The target is YdaS, the antitoxin of the YdaST toxin-antitoxin system from Pseudomonas, and the binder is an antibody Fv with a heavy chain (HC) and a light chain (LC), each numbered sequentially.

Target sequence: MTFDEALKHFGSGKAIGDALGVSTSRVSQCRSSGGFSYPMQCVLEKESGGRLVASRQDVPSAESVKGAVG
Starting binder sequence: VH: EVQLVESGGGVVQPGGSLRLSCAASGFTFSSYLMHWVRQAPGKGLEWVSVISASGRSSYYADSVKGRFSISRDDSKNSLYLQMNSLRTEDTALYYCAKEAFIPSDEGTGPNVVMDVWGQGTTVTVSS VL: QSVLTQPPSASGTPGQRVTISCSGSSSNIGSNGVNWYQQLPGTAPKLLIYSNNKRPSGVPDRFSGSKSGTSASLAISGLQSEDEADYYCAALDGSFTAVFGGGTKLTVL

A model of the two together, with the target as the first chain:
């Protein structure tokens, strides 16, 4: 799910924070980063009873070195 | 077999309080959202409240907001409804219901499917 | 006053086909899955149809559901006396609220 889909479902950043068990500041950081991590999305999927669906395509892109291990 | 059994109903005066319980068995209680739905005598069904599987999210019908509180205790496989500041219009048969886990898809969109219901417990609010 | 509108009553004779309508809006039926519940006299509601047109195990195939736009319909073919019950449509309305139709009392003549 996208941040906007979660916001529409839960109604507020506070309600998203309650569902995730995190502060509203952390929810604001998720918004600024372009969405939720996949584990967070799985929590929101369960909290919404499946009305929101976790998708790896909705995970924010990380500027990281691809294929670098170490 | 999946079963839900409500209890705690009774007769109470306006302004009073009552706590309903719902005992669940036959499924992993902690995995499912749970609902309260009520039915006034001779009337239709009215959704009252829902609580998420984790218990961290709860929602209420406008008619009961601020007066009713839903909770769950997964260690006892039990759902509760604390009803405060009761009014005569709260008189009803109160059902608990289990929500099936049905992820939304493009064809149907989001859904709320109550697949198992209890037999209900009667609340009468009368002076 | 129900957000989802159903006729208050319907009737038919054994063997006939009866339909029960459910009218809503873009915030509920138009966007979300529609479910139907059967309530036999003196009993708890029972899930009859979910996700517009799907039957749970144990529900006869003479019960069917459909949805078009902001309206839904329950059809009962081969009507039987035991189908005499109240029928409710339901859907998510907006973000959080589950809403029921006002119910339809089906009489088998």
């Amino acid at each position: 799910m996208t941040f906007d889909e979660a916001l529409k479902h839960f109604g507020s950043g506070k309600a998203i924070g309650d569902a995730l068990g995190v502060s509203t500041s952390r929810v604001s950081q998720c918004r600024s980063s372009g969405g939720f991590s996949y584990p967070m999305q799985c929590v929101l999927e369960k909290e919404s009873g499946g009305r929101l669906v976790a998708s790896r395509q909705d995970v924010p892109s990380a500027e990281s070195v691809k294929g670098a291990v170490g | 077999e999946v079963q839900l059994v409500e209890s705690g109903g009774g007769v109470v005066q306006p302004g009073g309080s009552l706590r309903l319980s719902c005992a669940a068995s036959g499924f992993t209680f902690s995995s499912y959202l749970m609902h309260w739905v009520r039915q006034a005598p001779g009337k239709g069904l009215e959704w009252v409240s829902v609580i998420s599987a984790s218990g961290r999210s709860s929602y209420y019908a406008d008619s009961v907001k601020g007066r009713f509180s839903i909770s769950r205790d997964d260690s006892k496989n039990s759902l509760y409804l604390q009803m405060n500041s009761l009014r005569t219009e709260d008189t009803a048969l109160y059902y608990c219901a289990k929500e099936a886990f049905i992820p939304s898809d493009e064809g149907t969109g989001p859904n709320v499917v109550m697949d198992v219901w209890g037999q209900g417990t009667t609340v009468t609010v009368s002076s | 006053q129900s957000v989802l509108t159903q006729p208050p009553s319907a009737s038919g004779t054994p063997g006939q086909r009866v339909t029960i309508s459910c009218s809503g809006s873009s915030s509920n039926i138009g966007s979300n899955g529609v479910n139907w519940y059967q309530q036999l006299p003196g009993t708890a509601p029972k899930l009859l149809i979910y996700s517009n047109n799907k039957r749970p195990s144990g529900v006869p195939d003479r019960f069917s559901g459909s949805k078009s736009g902001t309206s839904a319909s329950l059809a009962i073919s081969g009507l039987q006396s035991e189908d005499e019950a109240d029928y409710y449509c339901a859907a998510l309305d907006g973000s959080f609220t589950a809403v029921f139709g006002g119910g339809t009392k089906l009489t088998v003549l």

Everything below was computed: a model supplied both the structures and the verdicts on binding, and nothing was measured at the bench.

The first candidate carried HC R56Q + F101V, in CDR-H2 and CDR-H3, and its predicted affinity showed a large loss against the starting design, which stayed the parent. There, HC Arg56 packed on target Asp18, hydrogen-bonded to the backbone of target Ala19 and formed a salt bridge with target Glu47, while HC Phe101 lay against target Glu45, Gly49 and Gly50. Gln cannot form a salt bridge and Val is smaller than Phe, which may have hurt. The model could not place the variant reliably, though, and the two substitutions were not separated.

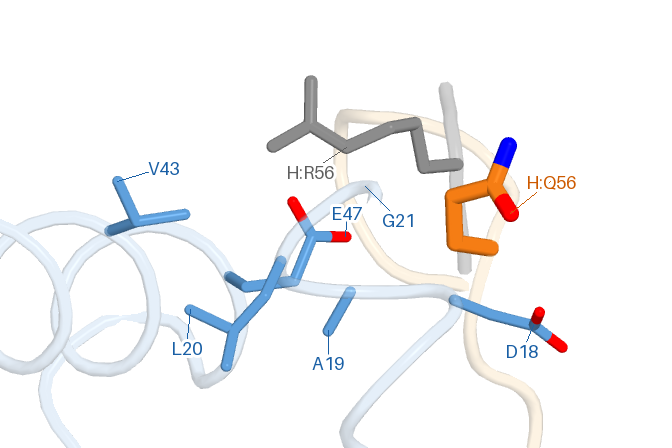
Close-up of HC R56Q, with the old side chain gray, the new one orange and target residues Asp18, Ala19, Leu20, Gly21, Val43 and Glu47 blue. Each close-up shows one of several predicted models, with close polar atoms joined by dashes; some don't hold up in repeat predictions, and the text doesn't count them.

Next came HC S54R, in CDR-H2. Its predicted binding trailed the parent's by a wide margin, and the parent was kept. HC Ser54 had hydrogen-bonded to target Glu47. Arg might have been expected to suit that acidic residue, but the model found no dependable placement for it. Its much greater bulk is a possible reason.

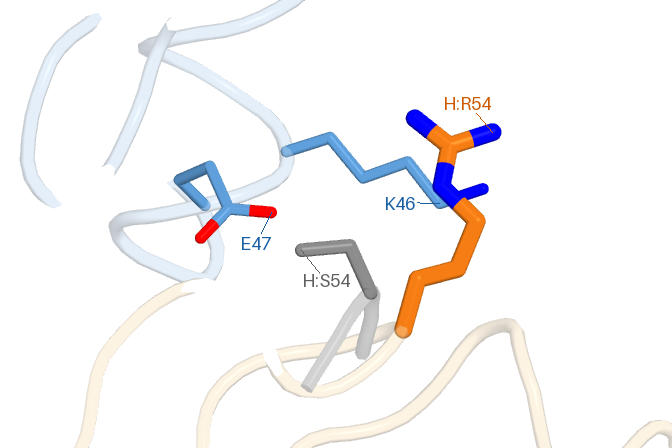
Close-up of HC S54R, laid onto the parent's pose, with target residues Lys46 and Glu47.

The third candidate joined two CDR-H2 substitutions, HC A53V + S57N. In their presence, predicted binding to the target appeared enhanced, and this design became the parent. HC Ser57 had hydrogen-bonded to target Glu47; Asn57 instead packed on target Phe10 and hydrogen-bonded to the backbone of target Ala15 and Ala19. HC Val53 made only light contact with target Lys46 and Glu47, much as Ala53 had with Lys46. Nearby, HC Ser54 gained a backbone hydrogen bond to Glu47 and HC Tyr59 one to the backbone of Phe10, while HC Arg56 lost its salt bridge with Glu47. The larger polar Asn probably reached more of the helical surface, but the pair was tested only together.

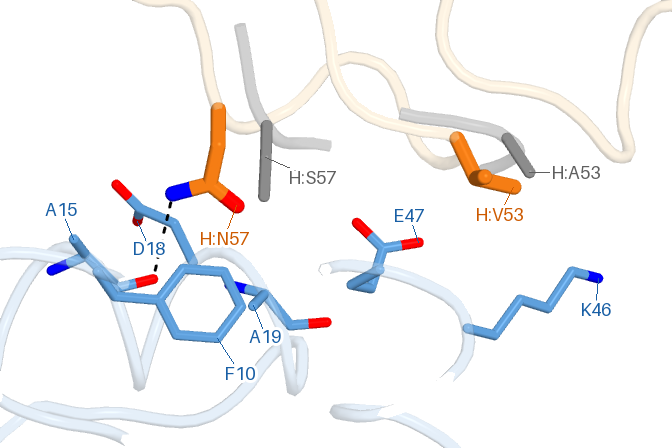
Close-up of HC S57N and A53V, with target residues Phe10, Ala15, Asp18, Ala19, Lys46 and Glu47.

Were the binder to take on HC F101Q, in CDR-H3, the predicted result would be a loss of binding, so the parent stood. HC Phe101 packed on target Glu45, Gly49 and Gly50; Gln101 held no steady contact, and the backbone-to-backbone hydrogen bond between HC Ser104 and target Gly50 disappeared too. Gln lacks the aromatic, nonpolar surface of Phe, a likely reason for the lost packing.

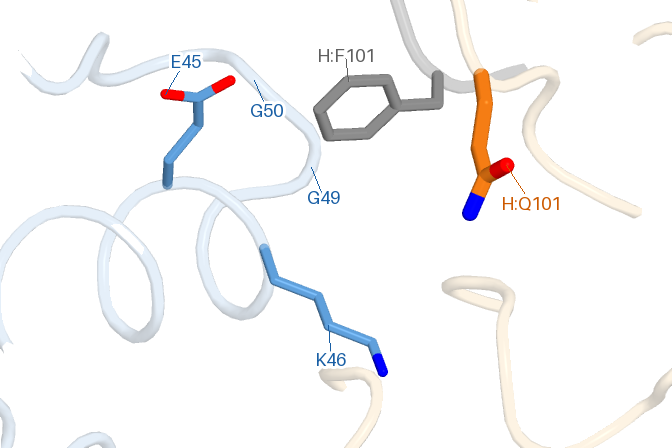
Close-up of HC F101Q, with target residues Glu45, Lys46, Gly49 and Gly50.

Versus the parent, the HC R56Y candidate was probably the weaker binder, and it was set aside. HC Arg56, in CDR-H2, had packed on target Asp18 and hydrogen-bonded to the backbone of Asp18 and Ala19. Tyr56 kept the packing but neither hydrogen bond. Tyr also lacks the positive charge that suits an acidic neighbor such as Asp18, which may have contributed.

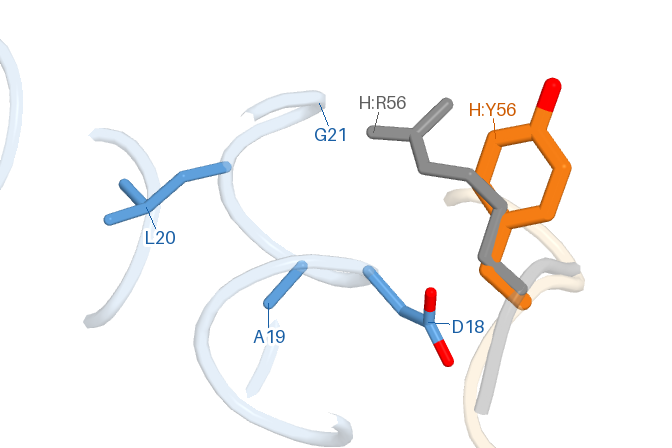
Close-up of HC R56Y, with target residues Asp18, Ala19, Leu20 and Gly21.

HC S104G, in CDR-H3, brought a loss in predicted affinity, and the parent remained in place. Gly104 preserved the backbone-to-backbone hydrogen bond with target Gly50, but the hydrogen bond from the Ser side chain to the backbone of target Arg51 went, as did the packing on Arg51. Gly has no side chain to replace them, which plausibly explains the result, even though the backbone of HC Asn111 picked up a hydrogen bond to Arg51.

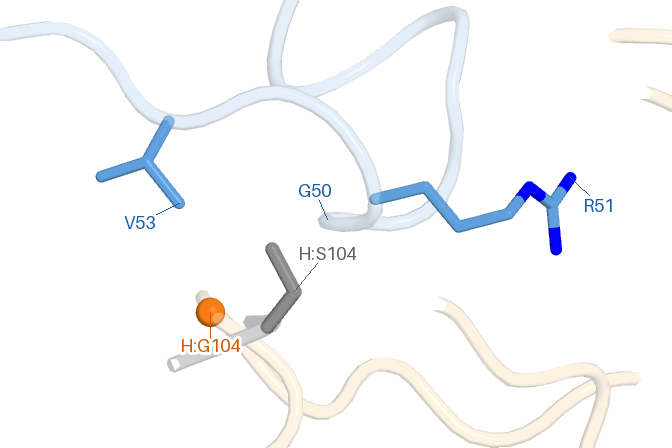
Close-up of HC S104G, with target residues Gly50, Arg51 and Val53.

With HC Y59K, at the end of CDR-H2, predicted binding resembled that of the parent, which was retained. HC Tyr59 had hydrogen-bonded to the backbone of target Phe10, whereas Lys59 made only slight contact there. Hydrogen bonds from HC Arg56 and Asn57 to the backbone of target Ala19, and from LC Ser95 to that of target Lys8, were also lost. In return, HC Leu33 packed on target Ser48, HC Val53 packed on Glu47, and the backbone of HC Asn111 hydrogen-bonded to Arg51. These gains may have offset the losses.

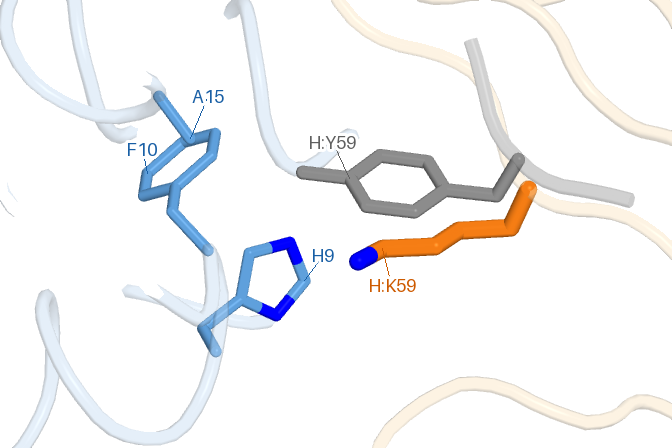
Close-up of HC Y59K, with target residues His9, Phe10 and Ala15.

In the presence of HC F101I + P103A, both in CDR-H3, predicted binding appeared greatly diminished, and the parent was unchanged. Ile101 failed to hold the packing that HC Phe101 had on target Glu45, Gly49 and Gly50. Ala103 lost the slight contact of HC Pro103 with target Gly50 and Val53, and HC Ser104 lost its backbone-to-backbone hydrogen bond with Gly50. Ile is nonpolar but not aromatic, so greasiness alone may not serve at 101, although P103A could share the blame.

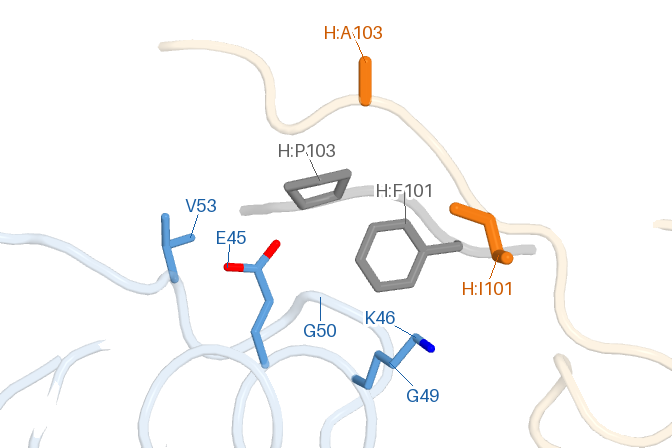
Close-up of HC F101I and P103A, with target residues Glu45, Lys46, Gly49, Gly50 and Val53.

Were the binder to take on HC S54K + I102F, in CDR-H2 and CDR-H3, a large loss of binding would be expected; the parent held. HC Ser54 had hydrogen-bonded to target Glu47 through both side chain and backbone, and HC Ile102 had only grazed target Gly49 and Gly50. Neither new residue could be placed reliably. Lys, like Arg, is much larger than Ser and may not fit, but the pair leaves the cause open.

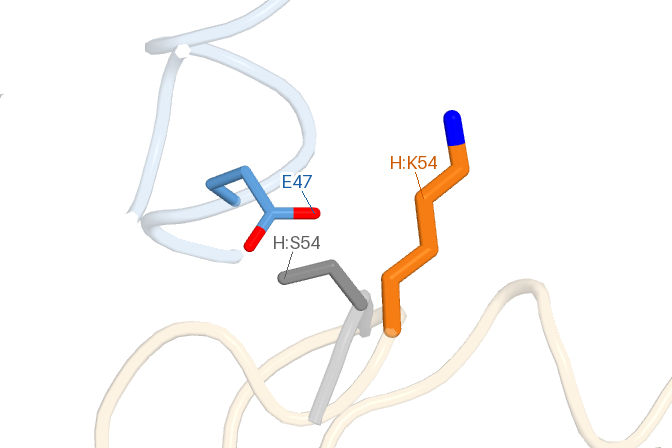
Close-up of HC S54K, laid onto the parent's pose, with target residue Glu47.

Versus the parent, the LC F96R candidate, changed in CDR-L3, was probably the stronger binder, and it became the new parent. LC Phe96 had packed on target His9 and Phe10. Arg96 kept that packing and added hydrogen bonds to the backbone of target Lys8 and His9. A long side chain with a polar end can plausibly do both. On the heavy chain, the backbone of Asn111 also gained a hydrogen bond to target Arg51, and Val112 packed on Arg51.

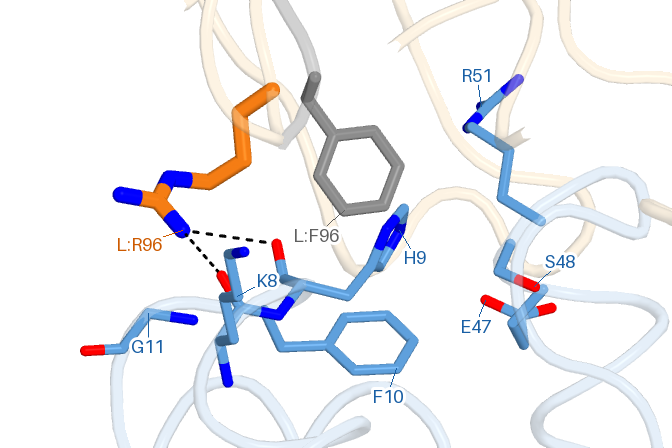
Close-up of LC F96R, with target residues Lys8, His9, Phe10, Gly11, Glu47, Ser48 and Arg51.

HC Y59L + F101L, in CDR-H2 and CDR-H3, gave a loss in predicted affinity and was not carried forward. Neither Leu kept steady contact: the hydrogen bond of HC Tyr59 to the backbone of target Phe10 was gone, as was the packing of HC Phe101 on target Glu45, Gly49 and Gly50. HC Ser104 lost its hydrogen bonds to Gly50 and Arg51, and LC Arg96 lost the one to Lys8. Leu cannot replace the Tyr hydroxyl or the Phe ring, though the pair does not show which mattered more.

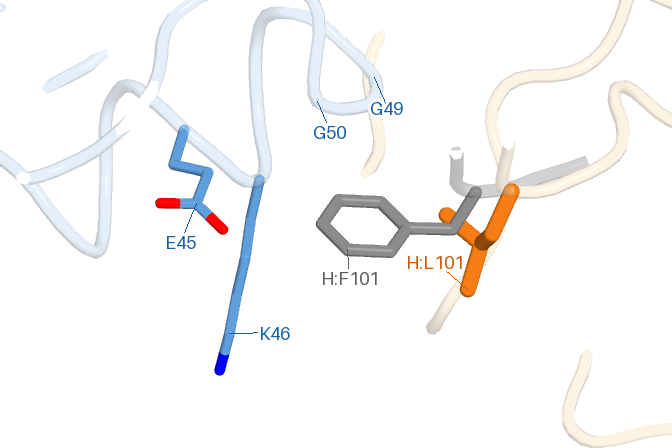
Close-up of HC F101L, with target residues Glu45, Lys46, Gly49 and Gly50.

The candidate with HC G107K + LC S95D, in CDR-H3 and CDR-L3, surpassed the parent in predicted binding and replaced it. LC Ser95 had hydrogen-bonded to the backbone of target Lys8 and packed on His9; Asp95 packed on Lys8 and formed a salt bridge with it. HC position 107 had no steady target contact before or after. Opposite charges make LC S95D the likelier contributor, but it was not tested alone. The hydrogen bond from HC Tyr59 to target Phe10 was lost along the way.

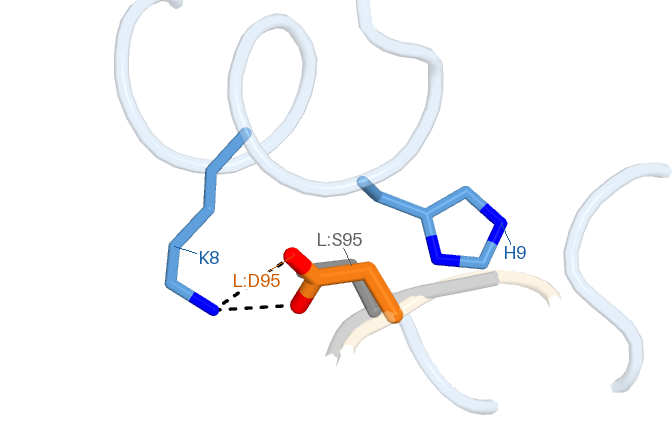
Close-up of LC S95D, with target residues Lys8 and His9.

In the presence of HC S54Y + V112Q, in CDR-H2 and CDR-H3, predicted binding appeared much diminished, and the parent stayed. Tyr54 packed on target Val43, Lys46 and Glu47 and kept the backbone hydrogen bond to Glu47, but not the one from the Ser side chain. Gln112 still packed on target Arg51, as HC Val112 had. Other losses included the hydrogen bonds from HC Arg56 to Asp18 and from HC Asn57 to Ala19. The added packing makes so large a drop hard to explain from contacts alone.

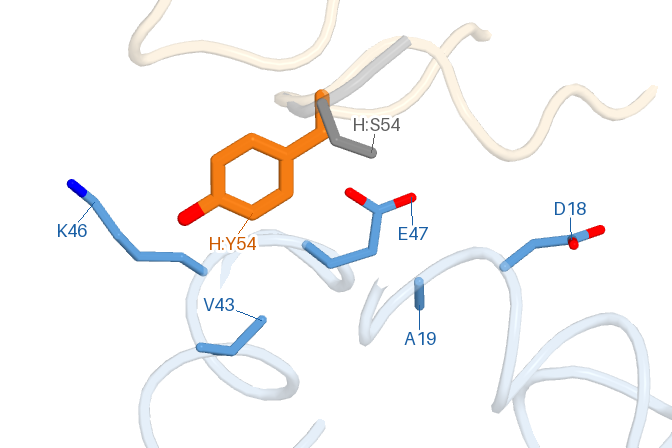
Close-up of HC S54Y, with target residues Asp18, Ala19, Val43, Lys46 and Glu47.

Were the binder to take on HC P103L + V112D, both in CDR-H3, the predicted result would be a large loss of binding, and the parent was kept. Leu103 packed on target Glu45, where HC Pro103 had only grazed Gly50 and Val53. Asp112 merely skimmed target Arg51, on which Val112 had packed. The backbone hydrogen bond of HC Asn111 to Arg51, the salt bridge of LC Asp95 with Lys8 and the packing of LC Arg96 on Phe10 all vanished. Placing an acid near Arg51 evidently did not secure a salt bridge in the model, but the two substitutions cannot be told apart.

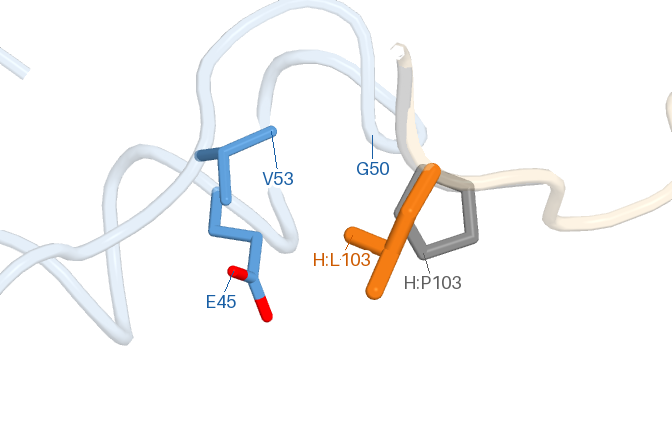
Close-up of HC P103L, with target residues Glu45, Gly50 and Val53.

Versus the parent, the candidate with HC S54K + LC L92F, in CDR-H2 and CDR-L3, was probably much the weaker binder, and the parent was not replaced. HC Ser54 again gave up its hydrogen bonds to target Glu47, and LC Leu92 its slight contact with Arg51, for side chains the model could not place with confidence. The bulk of Lys54 may again be at fault, but LC L92F came with it.

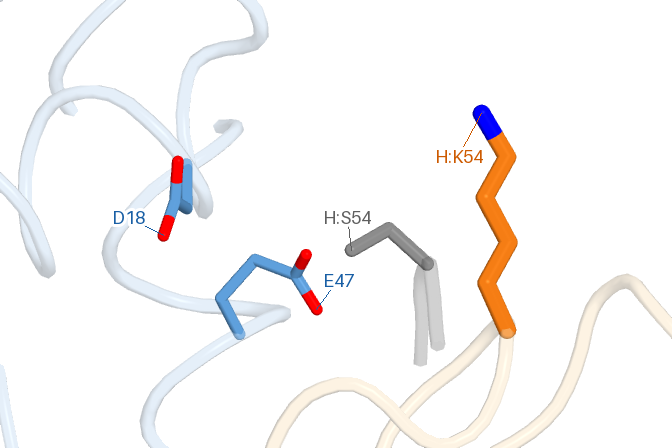
Close-up of HC S54K, with target residues Asp18 and Glu47.

The overall best was therefore the design carrying HC A53V + S57N + G107K and LC S95D + F96R, predicted to bind far better than the starting design.

Final binder sequence: VH: EVQLVESGGGVVQPGGSLRLSCAASGFTFSSYLMHWVRQAPGKGLEWVSVISVSGRNSYYADSVKGRFSISRDDSKNSLYLQMNSLRTEDTALYYCAKEAFIPSDEKTGPNVVMDVWGQGTTVTVSS VL: QSVLTQPPSASGTPGQRVTISCSGSSSNIGSNGVNWYQQLPGTAPKLLIYSNNKRPSGVPDRFSGSKSGTSASLAISGLQSEDEADYYCAALDGDRTAVFGGGTKLTVL

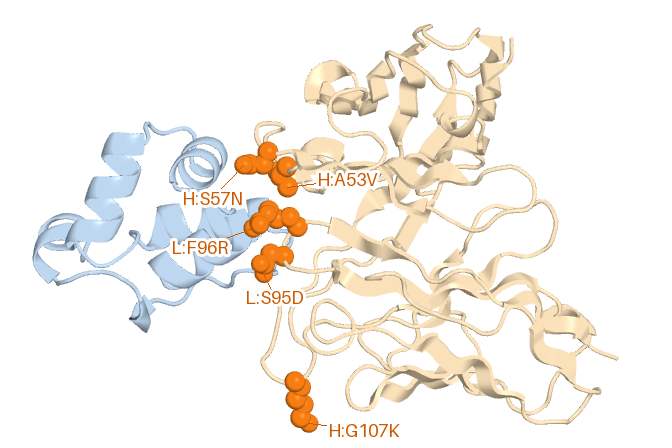
The whole final complex, with the target pale blue, the binder pale orange and the side chains that differ from the start shown as orange spheres.

For this target, the predictions favor a small, polar Ser at HC 54, beside Glu47. Arg alone was far worse there, and Lys and Tyr were far worse in company, so neither opposite charge nor extra packing was enough. At HC 101 they favor an aromatic Phe against Glu45, Gly49 and Gly50: Gln alone was worse, and Val, Ile and Leu fared no better in pairs. HC Arg56 looks worth keeping for its hydrogen bonds near Asp18 and Ala19, since Tyr retained the packing and still lost ground. HC Ser104 seems to need its side chain for Arg51. HC Asn57 is promising for reaching Phe10, Ala15 and Ala19, though it arrived with Val53.

On the light chain, Arg96 has the clearest support, combining packing on His9 and Phe10 with hydrogen bonds, while Asp95 offers a charge match for Lys8 that was tested only alongside HC G107K. HC 59 appears more tolerant, as Lys matched Tyr there. HC Val112 and Pro103 are better left alone for now, because every candidate that changed them was much worse, though always with a second substitution. The broader lesson is to keep the side chains that already fit, and to add charge where it finds a partner without costing the contacts around it.